# Designing a Minibinder Against a CheW-like Protein

The target was a CheW-like domain-containing protein from Paenibacillaceae, and the sequence used may represent just one domain.

Target sequence: MCPIINQLNVVYMESKYVKAEHPIILVDGISLDKIIDEQYPDRFFLGLIPTIVDWMILRKEAYLVQRRFNTSQGIHILPILMCPDDCDLACTLIVAEVEVSEKLVKWKRIGVDTSRYDESCVYEEYIGTEVEWLDKIPELIFSKEDYEQLNIIYTLNEIQDE

Its binding site combined a hydrophobic loop, an adjoining basic patch and an acidic loop. The binder, 83 residues long, faced this site with its second and third helices.

Starting binder sequence: NKVTEEDLDELIELVIEGDKKWREVLKFIARELEDLGEEDLAEDLVSKVREVRKYRAGNPEKYEEAKRALEEAKPELLKVFRR

The predicted pose of the binder on its target:
């Protein structure tokens, strides 16, 4: 049986707690917060928004997320949803375990990041060191072409961008 | 630098009132602190704002403590921006 490729789209629309249009990640036509909420309806995931790096309050955190997204091969942990009120890595943060290959990008697992930063950690590496994986969410598999739509979320648009 | 005492007063007022414009003002102030190399102070300010928002409903004693902590951060922040 051939593996199923999920359709990924980025669209602009309002979300539950944000009454302005902003990027939303759709997987097979369903927003990511809704996909997670359907499997975990008592966990208050509905209304979480993508980790839009331009919206993050601290540049330090925006750069962490952007660098993770720009990982070109191998496995890494990517922030994918955040609390719309805080727009940071410290409140509710949903992450994906991402495997990047030549033709495909897989979100192997999705979970709630419970990582803590302390001075013994390397700042750029602490996110994803402790994750409550949400096992009811299946692996999601995207073409690289579809996945490139996420660039609008993960590209920081400041004067000092390289 | 670009942050004034009026900006700090505006942040505190917006946070206490629950006006969502606080987010844009906080982002401006926090990023200016980062530009000055004050990353710990920026993170501390963000945390103090979160505490006010967290306790707004349901815990009046902790809410008053959070408000006081936020208001008491102002002199140190002014010192940084006036250097």
């Amino acid at each position: 049986m051939c593996p199923i490729i999920n359709q990924l789209n980025v669209v602009y629309m309002e979300s539950k707690y944000v009454k302005a249009e902003h990027p939303i990640i759709l997987v097979d036509g369903i927003s990511l917060d809704k996909i997670i909420d359907e499997q975990y309806p008592d966990r208050f995931f509905l209304g979480l928004i993508p980790t839009i790096v331009d919206w993050m309050i601290l540049r330090k955190e925006a750069y962490l997320v952007q660098r993770r997204f720009n990982t070109s091969q191998g496995i890494h942990i990517l922030p994918i949803l955040m609390c719309p009120d805080d727009c940071d890595l410290a409140c509710t943060l949903i992450v994906a375990e991402v495997e990047v290959s030549e033709k495909l990008v897989k979100w192997k697992r999705i979970g709630v990041d419970t990582s803590r930063y302390d001075e013994s950690c390397v700042y750029e590496e602490y996110i994803g060191t402790e994750v409550e994986w949400l096992d009811k969410i299946p692996e999601l598999i995207f073409s690289k072409e579809d996945y490139e739509q996420l660039n609008i979320i993960y590209t920081l648009n400041e004067i000092q961008d390289e | 630098n670009k942050v004034t005492e009026e900006d700090l007063d505006e942040l505190i007022e917006l946070v206490i009132e629950g006006d969502k414009k606080w987010r844009e003002v906080l982002k401006f102030i926090a990023r200016e602190l980062e530009d000055l190399g004050e990353e710990d102070l920026a993170e501390d300010l963000v945390s103090k704002v979160r505490e006010v928002r967290k306790y707004r409903a349901g815990n009046p004693e902790k809410y008053e403590e959070a408000k006081r902590a936020l208001e008491e951060a102002k002199p140190e922040l002014l010192k940084v921006f006036r250097r």

On the target, M56, I57 and L58 formed the hydrophobic loop, R59 and K60 made up the basic patch, and D85, D86 and D88 lay in the acidic loop. All structures and outcomes described here were computed, and none was tested experimentally. Each variant was built from, and compared with, the best design so far, called the template.

## 1. E to D at position 43

With E changed to D at position 43, interaction with the target was predicted to be essentially unaffected. Either acid at this helix 3 position formed a salt bridge with target K60, so the shorter side chain apparently had sufficient reach. The template kept E43.

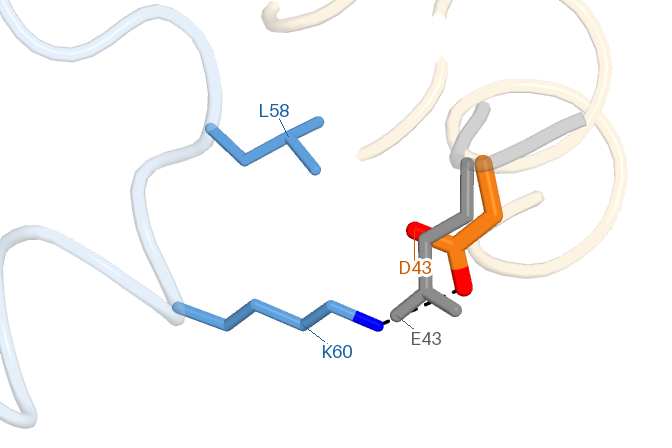
E to D at binder position 43, with the old side chain in gray, the new one in orange, and target L58 and K60 in blue. Only one of the repeated predictions is pictured each time, with dashes for its possible hydrogen bonds; a bond that most other predictions lack is treated as absent in the text.

## 2. R to Y at position 31

The variant carrying R to Y at position 31 was modelled as neither clearly stronger nor weaker than the template. In helix 2, R31 had hydrogen-bonded to the backbone of target M56 and I57 and paired with target E158, but lay near the like charge of R59. Tyrosine retained the M56 bond and rested against target I57, L58 and R59. Added packing and reduced repulsion may have balanced the lost polar contacts. R31 was retained.

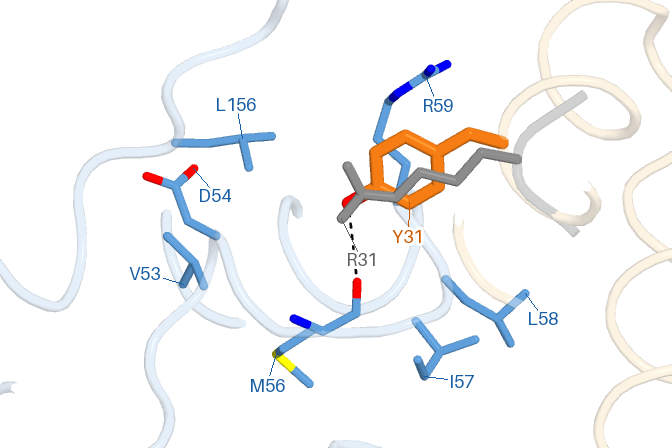
R to Y at binder position 31, beside target M56, I57, L58 and R59.

## 3. E to D at position 34

As a result of changing E to D at position 34, predicted affinity decreased. From helix 2, E34 had lain against target L58 and R59 and hydrogen-bonded to the backbone of R59 and K60. Aspartate kept only the R59 packing, and elsewhere binder R23 lost its salt bridge to target D85. Since the charge was unchanged, the shorter reach was probably responsible. E34 stayed.

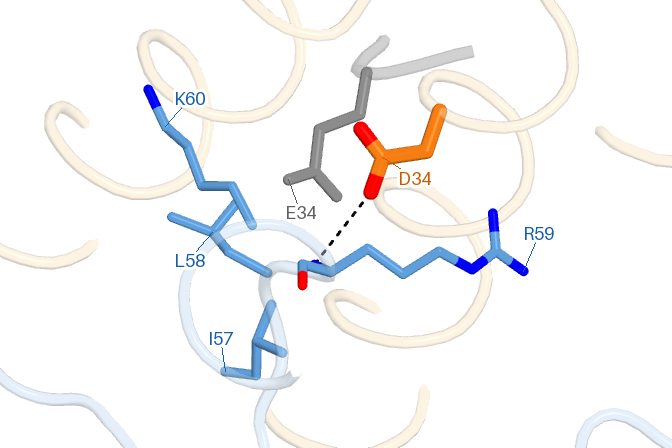
E to D at binder position 34, with target L58, R59 and K60.

## 4. K to N at position 27

K to N at position 27, when placed in the template, shifted predicted binding very unfavorably. The lysine, in helix 2, had reached the backbone of target D54 while lying against I57. The variant could not be reliably positioned on the target, leaving its contacts unknown. Asparagine may have offered too little length and nonpolar surface, and it was not adopted.

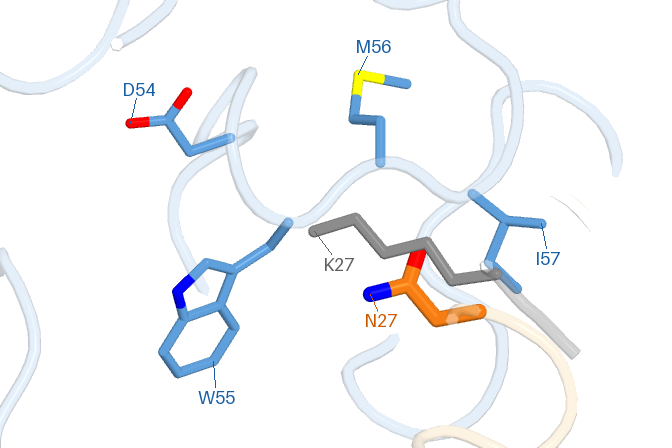
K to N at binder position 27, with target D54, W55, M56 and I57.

## 5. K to R at position 20 and L to F at position 26

Changing K to R at position 20 and L to F at position 26 was expected to render the binder far less potent at binding the target. Both positions lay in helix 2. Residue 20 exchanged a salt bridge with target D85 for a hydrogen bond to the backbone of target Y17, while F26 touched target I57 as leucine had. Either the lost charge pair or the bulkier ring could have contributed. Neither substitution was kept.

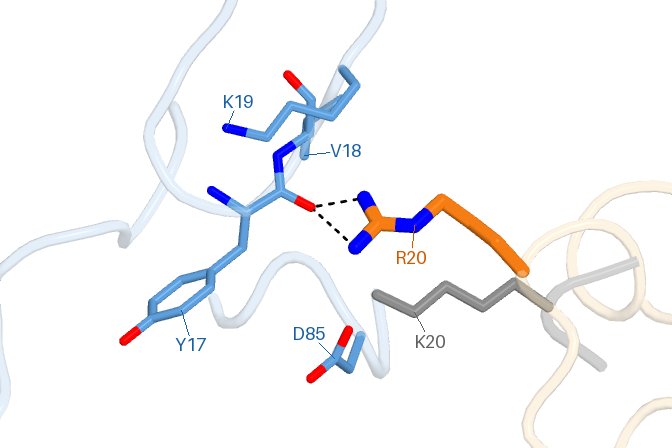
K to R at binder position 20, with target Y17 and D85.

## 6. R to D at position 23 and A to G at position 42

With R to D at position 23 and A to G at position 42, the modelled interaction was strongly disfavored, and no dependable binding arrangement emerged. Binder R23 had contacted target I57 and P84 and formed a salt bridge with D85, whereas A42 had only grazed target L58. Aspartate may have been repelled by the acidic loop, and glycine may have destabilized helix 3. The template was unchanged.

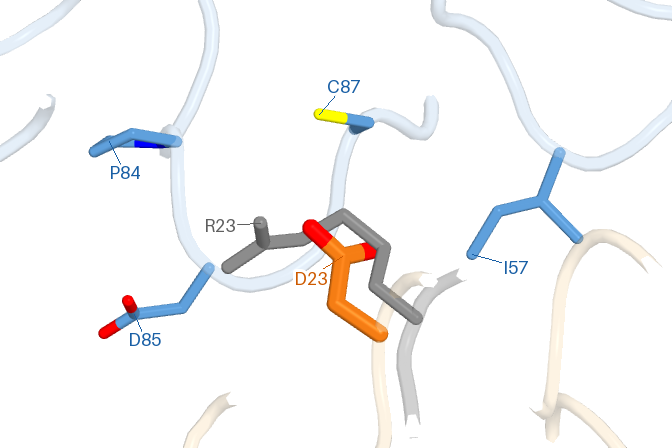
R to D at binder position 23, with target I57, P84, D85 and C87.

## 7. R to K at position 53

Built with R to K at position 53, this variant was predicted to bind about as well as the template. The helix 3 arginine had formed salt bridges with target D85 and D86. Lysine preserved the D86 bridge and hydrogen-bonded to the D85 backbone, suggesting that either positive side chain suited this loop. R53 remained.

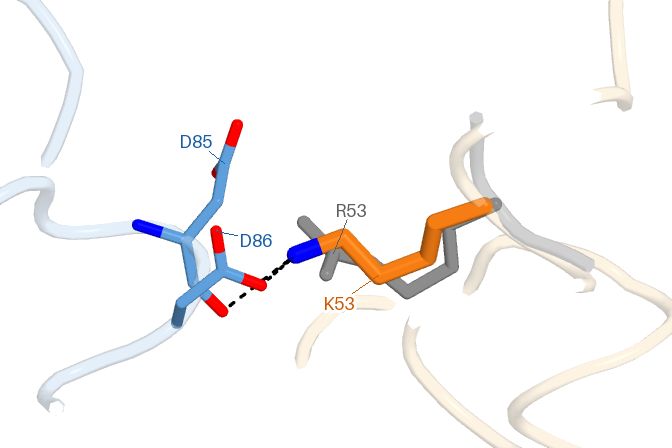
R to K at binder position 53, beside target D85 and D86.

## 8. E to W at position 39

After substitution of E to W at position 39, computed affinity held roughly steady. This helix 3 glutamate had only brushed target K60, and tryptophan found no consistent partner. A large hydrophobic group seemingly had little to offer at the margin of the interface, and E39 was retained.

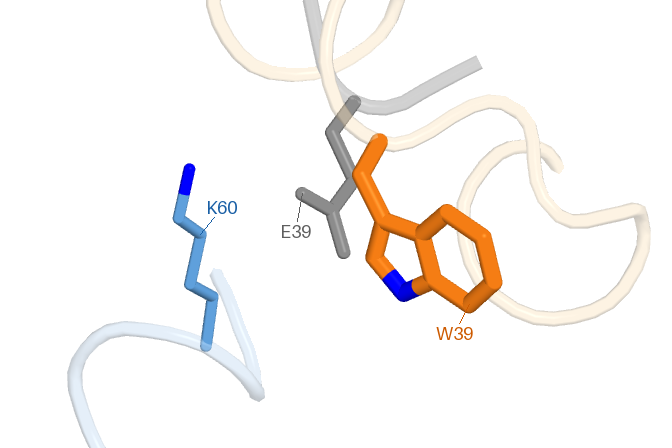
E to W at binder position 39, with target K60.

## 9. A to L at position 30 and D to E at position 35

Placing A to L at position 30 and D to E at position 35 in the template sharply weakened predicted binding. In helix 2, A30 had lightly touched target I57 and L58, and D35 had paired with target R59. Leucine might have crowded the hydrophobic loop, but the variant's placement was too uncertain to show this or to exclude an effect of E35. Both were discarded.

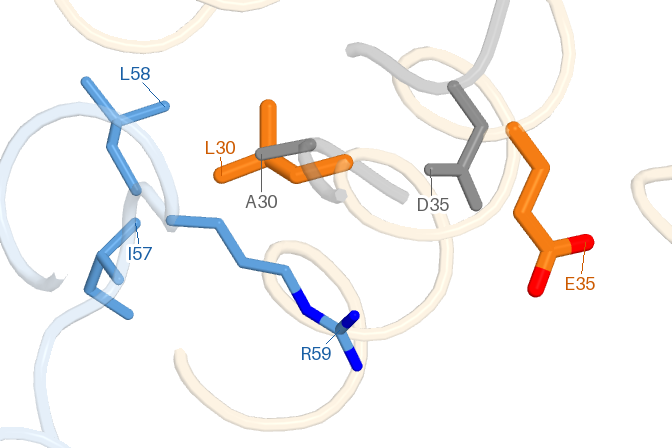
A to L at binder position 30 and D to E at position 35, with target I57, L58 and R59.

## 10. E to W at position 34 and R to G at position 50

Together, E to W at position 34 and R to G at position 50 were predicted to make a much less potent binder, with no well-defined orientation on the target. They removed the carboxylate that bonded to the backbone of target R59 and K60, and the helix 3 charge that paired with target D88. Either loss could have mattered. The template kept E34 and R50.

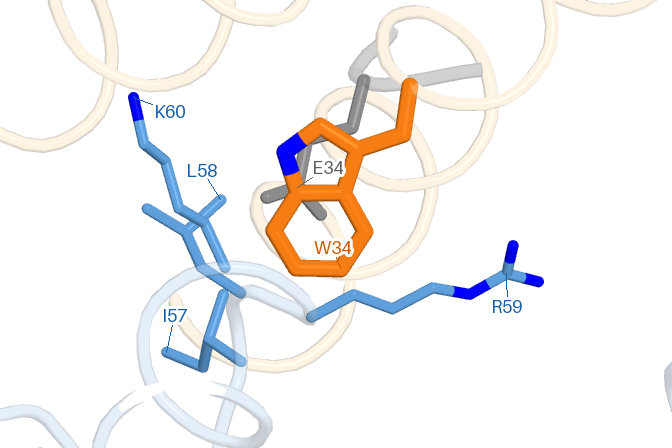
E to W at binder position 34, with target L58, R59 and K60.

## 11. E to T at position 34 and R to D at position 53

Under the combination of E to T at position 34 and R to D at position 53, binding was computed to be heavily disfavored. Neither new residue maintained contact with the target, and binder R31 lost hydrogen bonds to target I57 and R59. Threonine probably lacked glutamate's reach, while aspartate brought a negative charge toward target D85 and D86. Neither was carried forward.

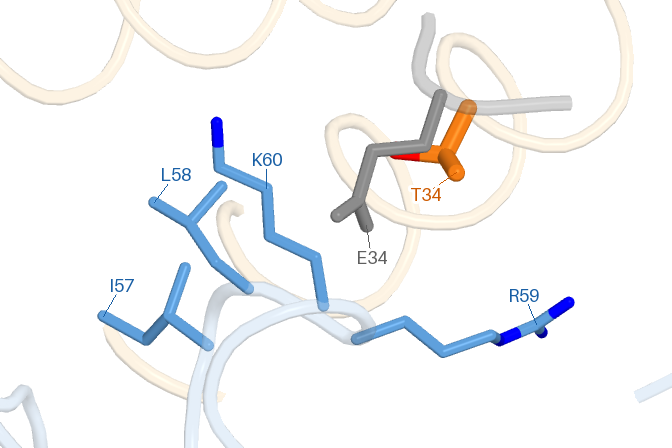
E to T at binder position 34, with target I57, L58, R59 and K60.

## 12. K to F at position 27

The variant with K to F at position 27 was predicted to be a far stronger binder than the template. Phenylalanine gave up lysine's hydrogen bond to target D54 but extended the packing from I57 alone to W55, M56 and I57. Elsewhere, binder E34 gained a salt bridge to target R59, and binder E43 and R50 settled against target L58 and A90, respectively, although binder R23 lost its contacts with target D85. Covering more hydrophobic surface plausibly outweighed these losses. This variant became the template.

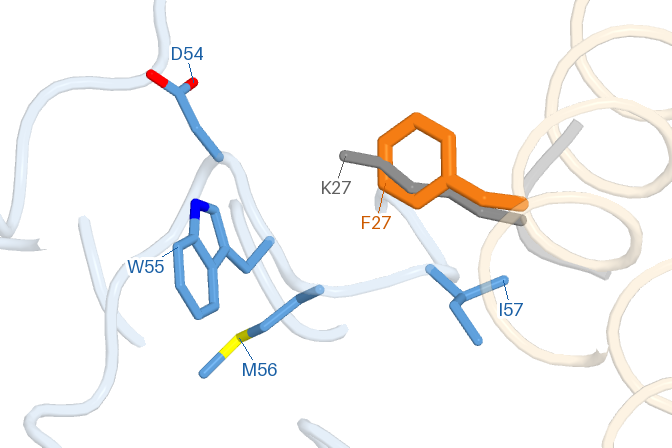
K to F at binder position 27, beside target D54, W55, M56 and I57.

## 13. W to K at position 22 and A to V at position 30

As a result of W to K at position 22 and A to V at position 30, predicted affinity increased. Both original helix 2 residues had made only glancing contact. K22 now formed a salt bridge with target D86 and a hydrogen bond to the D85 backbone, while V30 rested against target I57. Binder R53 also gained packing against target D86. Better charge pairing, a closer hydrophobic fit, or both could explain the gain. The pair joined F27 in the template.

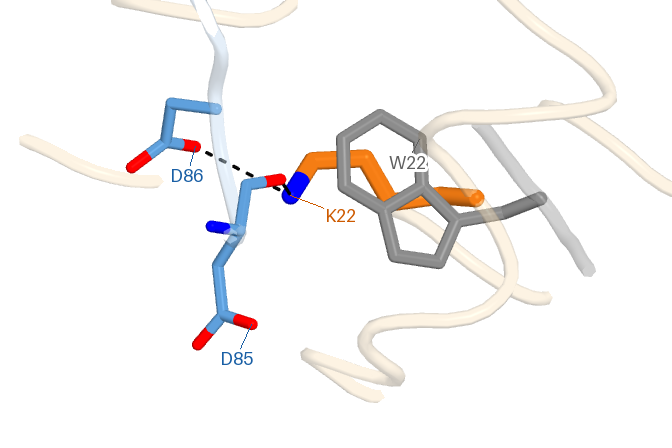
W to K at binder position 22, beside target D85 and D86.

## 14. K to R at position 22

K to R at position 22, introduced into the new template, left modelled binding about where it was. Arginine preserved the salt bridge to target D86 but lost the bond to the D85 backbone, while binder R23 gained packing against D85. The two positive side chains appeared interchangeable here, and K22 stayed.

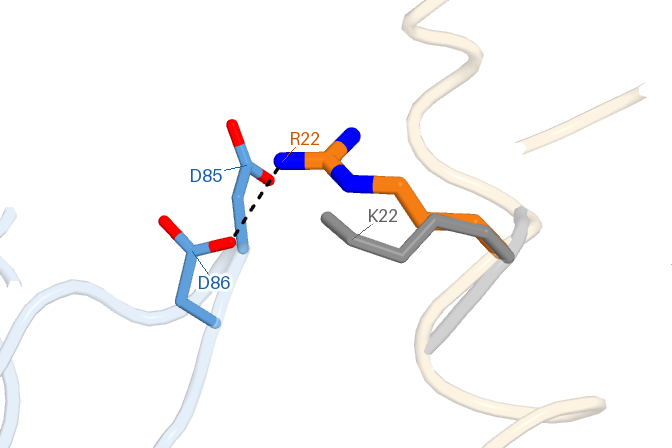
K to R at binder position 22, with target D85 and D86.

## 15. F to Y at position 27

Changing F to Y at position 27 was expected to leave the binder about equally potent at binding. Tyrosine covered target W55, M56 and I57 as phenylalanine had, and added a hydrogen bond to the D54 backbone. That bond brought no evident benefit, suggesting that ring packing mattered more. F27 was retained.

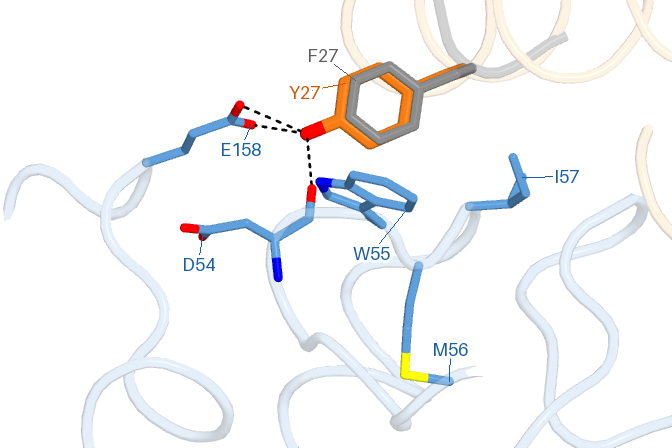
F to Y at binder position 27, beside target D54, W55, M56 and I57.

## 16. E to A at position 43 and R to H at position 50

With E to A at position 43 and R to H at position 50, the predicted interaction was strongly disfavored. Alanine could not sustain the salt bridge to target K60. R50 had paired with target E61 and D88 and lain against A90, whereas histidine contacted only target C91. Binder F27 also lost its packing against target W55. The loss of charge pairs along helix 3 was a likely cause, and neither substitution was kept.

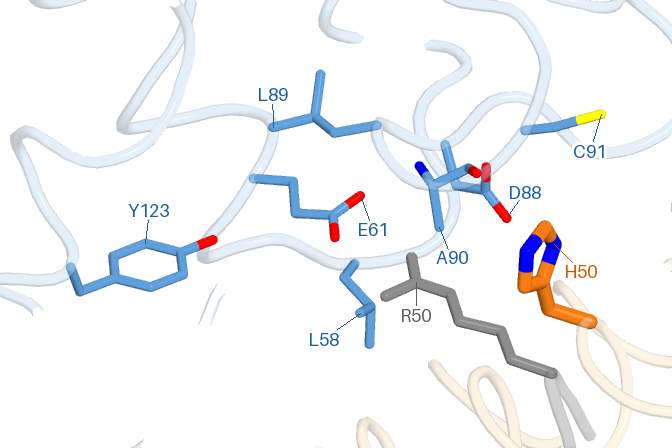
R to H at binder position 50, with target E61, D88, A90 and C91.

## 17. V to A at position 30 and R to P at position 50

The variant combining V to A at position 30 with R to P at position 50 was modelled as a far weaker binder and could not be placed with confidence. It lacked the valine that met target I57 and the arginine that paired with target E61 and D88. Earlier templates had tolerated A30, so proline, which also disrupts helices, was the likelier cause, although it was not tested alone. The template was unchanged.

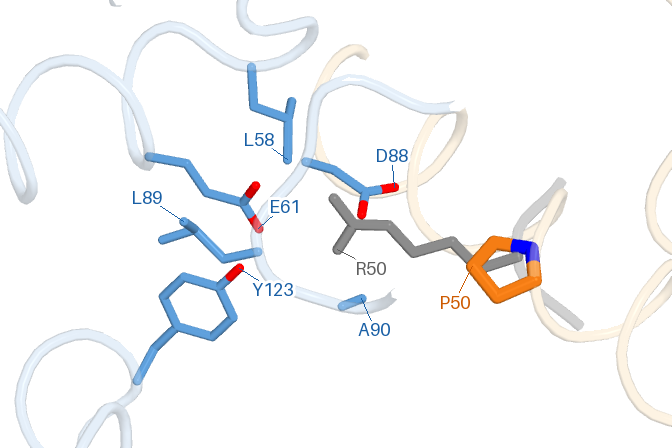
R to P at binder position 50, with the variant superimposed on the template's pose beside target E61, D88 and A90.

## The final design and the target's preferences

The best design was variant 13, which carried K to F at position 27, W to K at position 22 and A to V at position 30. It was predicted to bind far better than the starting design, through a confidently modelled interface.

Final binder sequence: NKVTEEDLDELIELVIEGDKKKREVLFFIVRELEDLGEEDLAEDLVSKVREVRKYRAGNPEKYEEAKRALEEAKPELLKVFRR

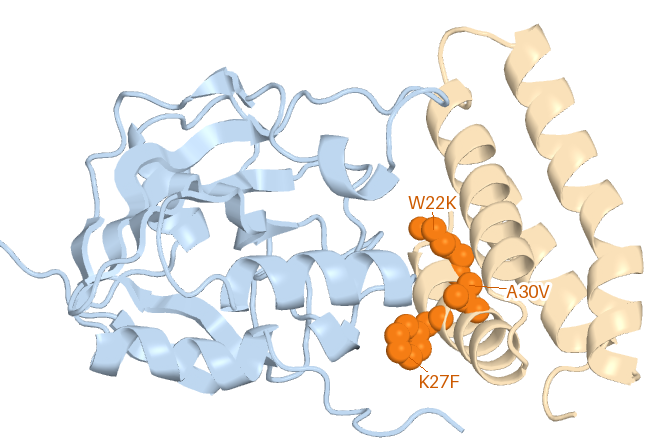
The final complex, with the target in pale blue, the binder in pale orange and the side chains that differ from the start as orange spheres.

Against the target's hydrophobic stretch, the predictions favored an aromatic ring, F or Y, at binder position 27, supported by nonpolar L26, V30 and V46. Facing the acidic loop, they favored positive side chains: K or R at binder positions 22 and 53, with R23 and R50 retained. At the basic patch, they favored acids on the binder: the full length of E34, the original D35, and E or D at position 43.

The predictions argued against a short polar residue at position 27 and against shortening E34. More tentatively, since these substitutions came only in pairs, they disfavored acids at positions 23 and 53, leucine at position 30, R20 combined with F26, and replacement of R50.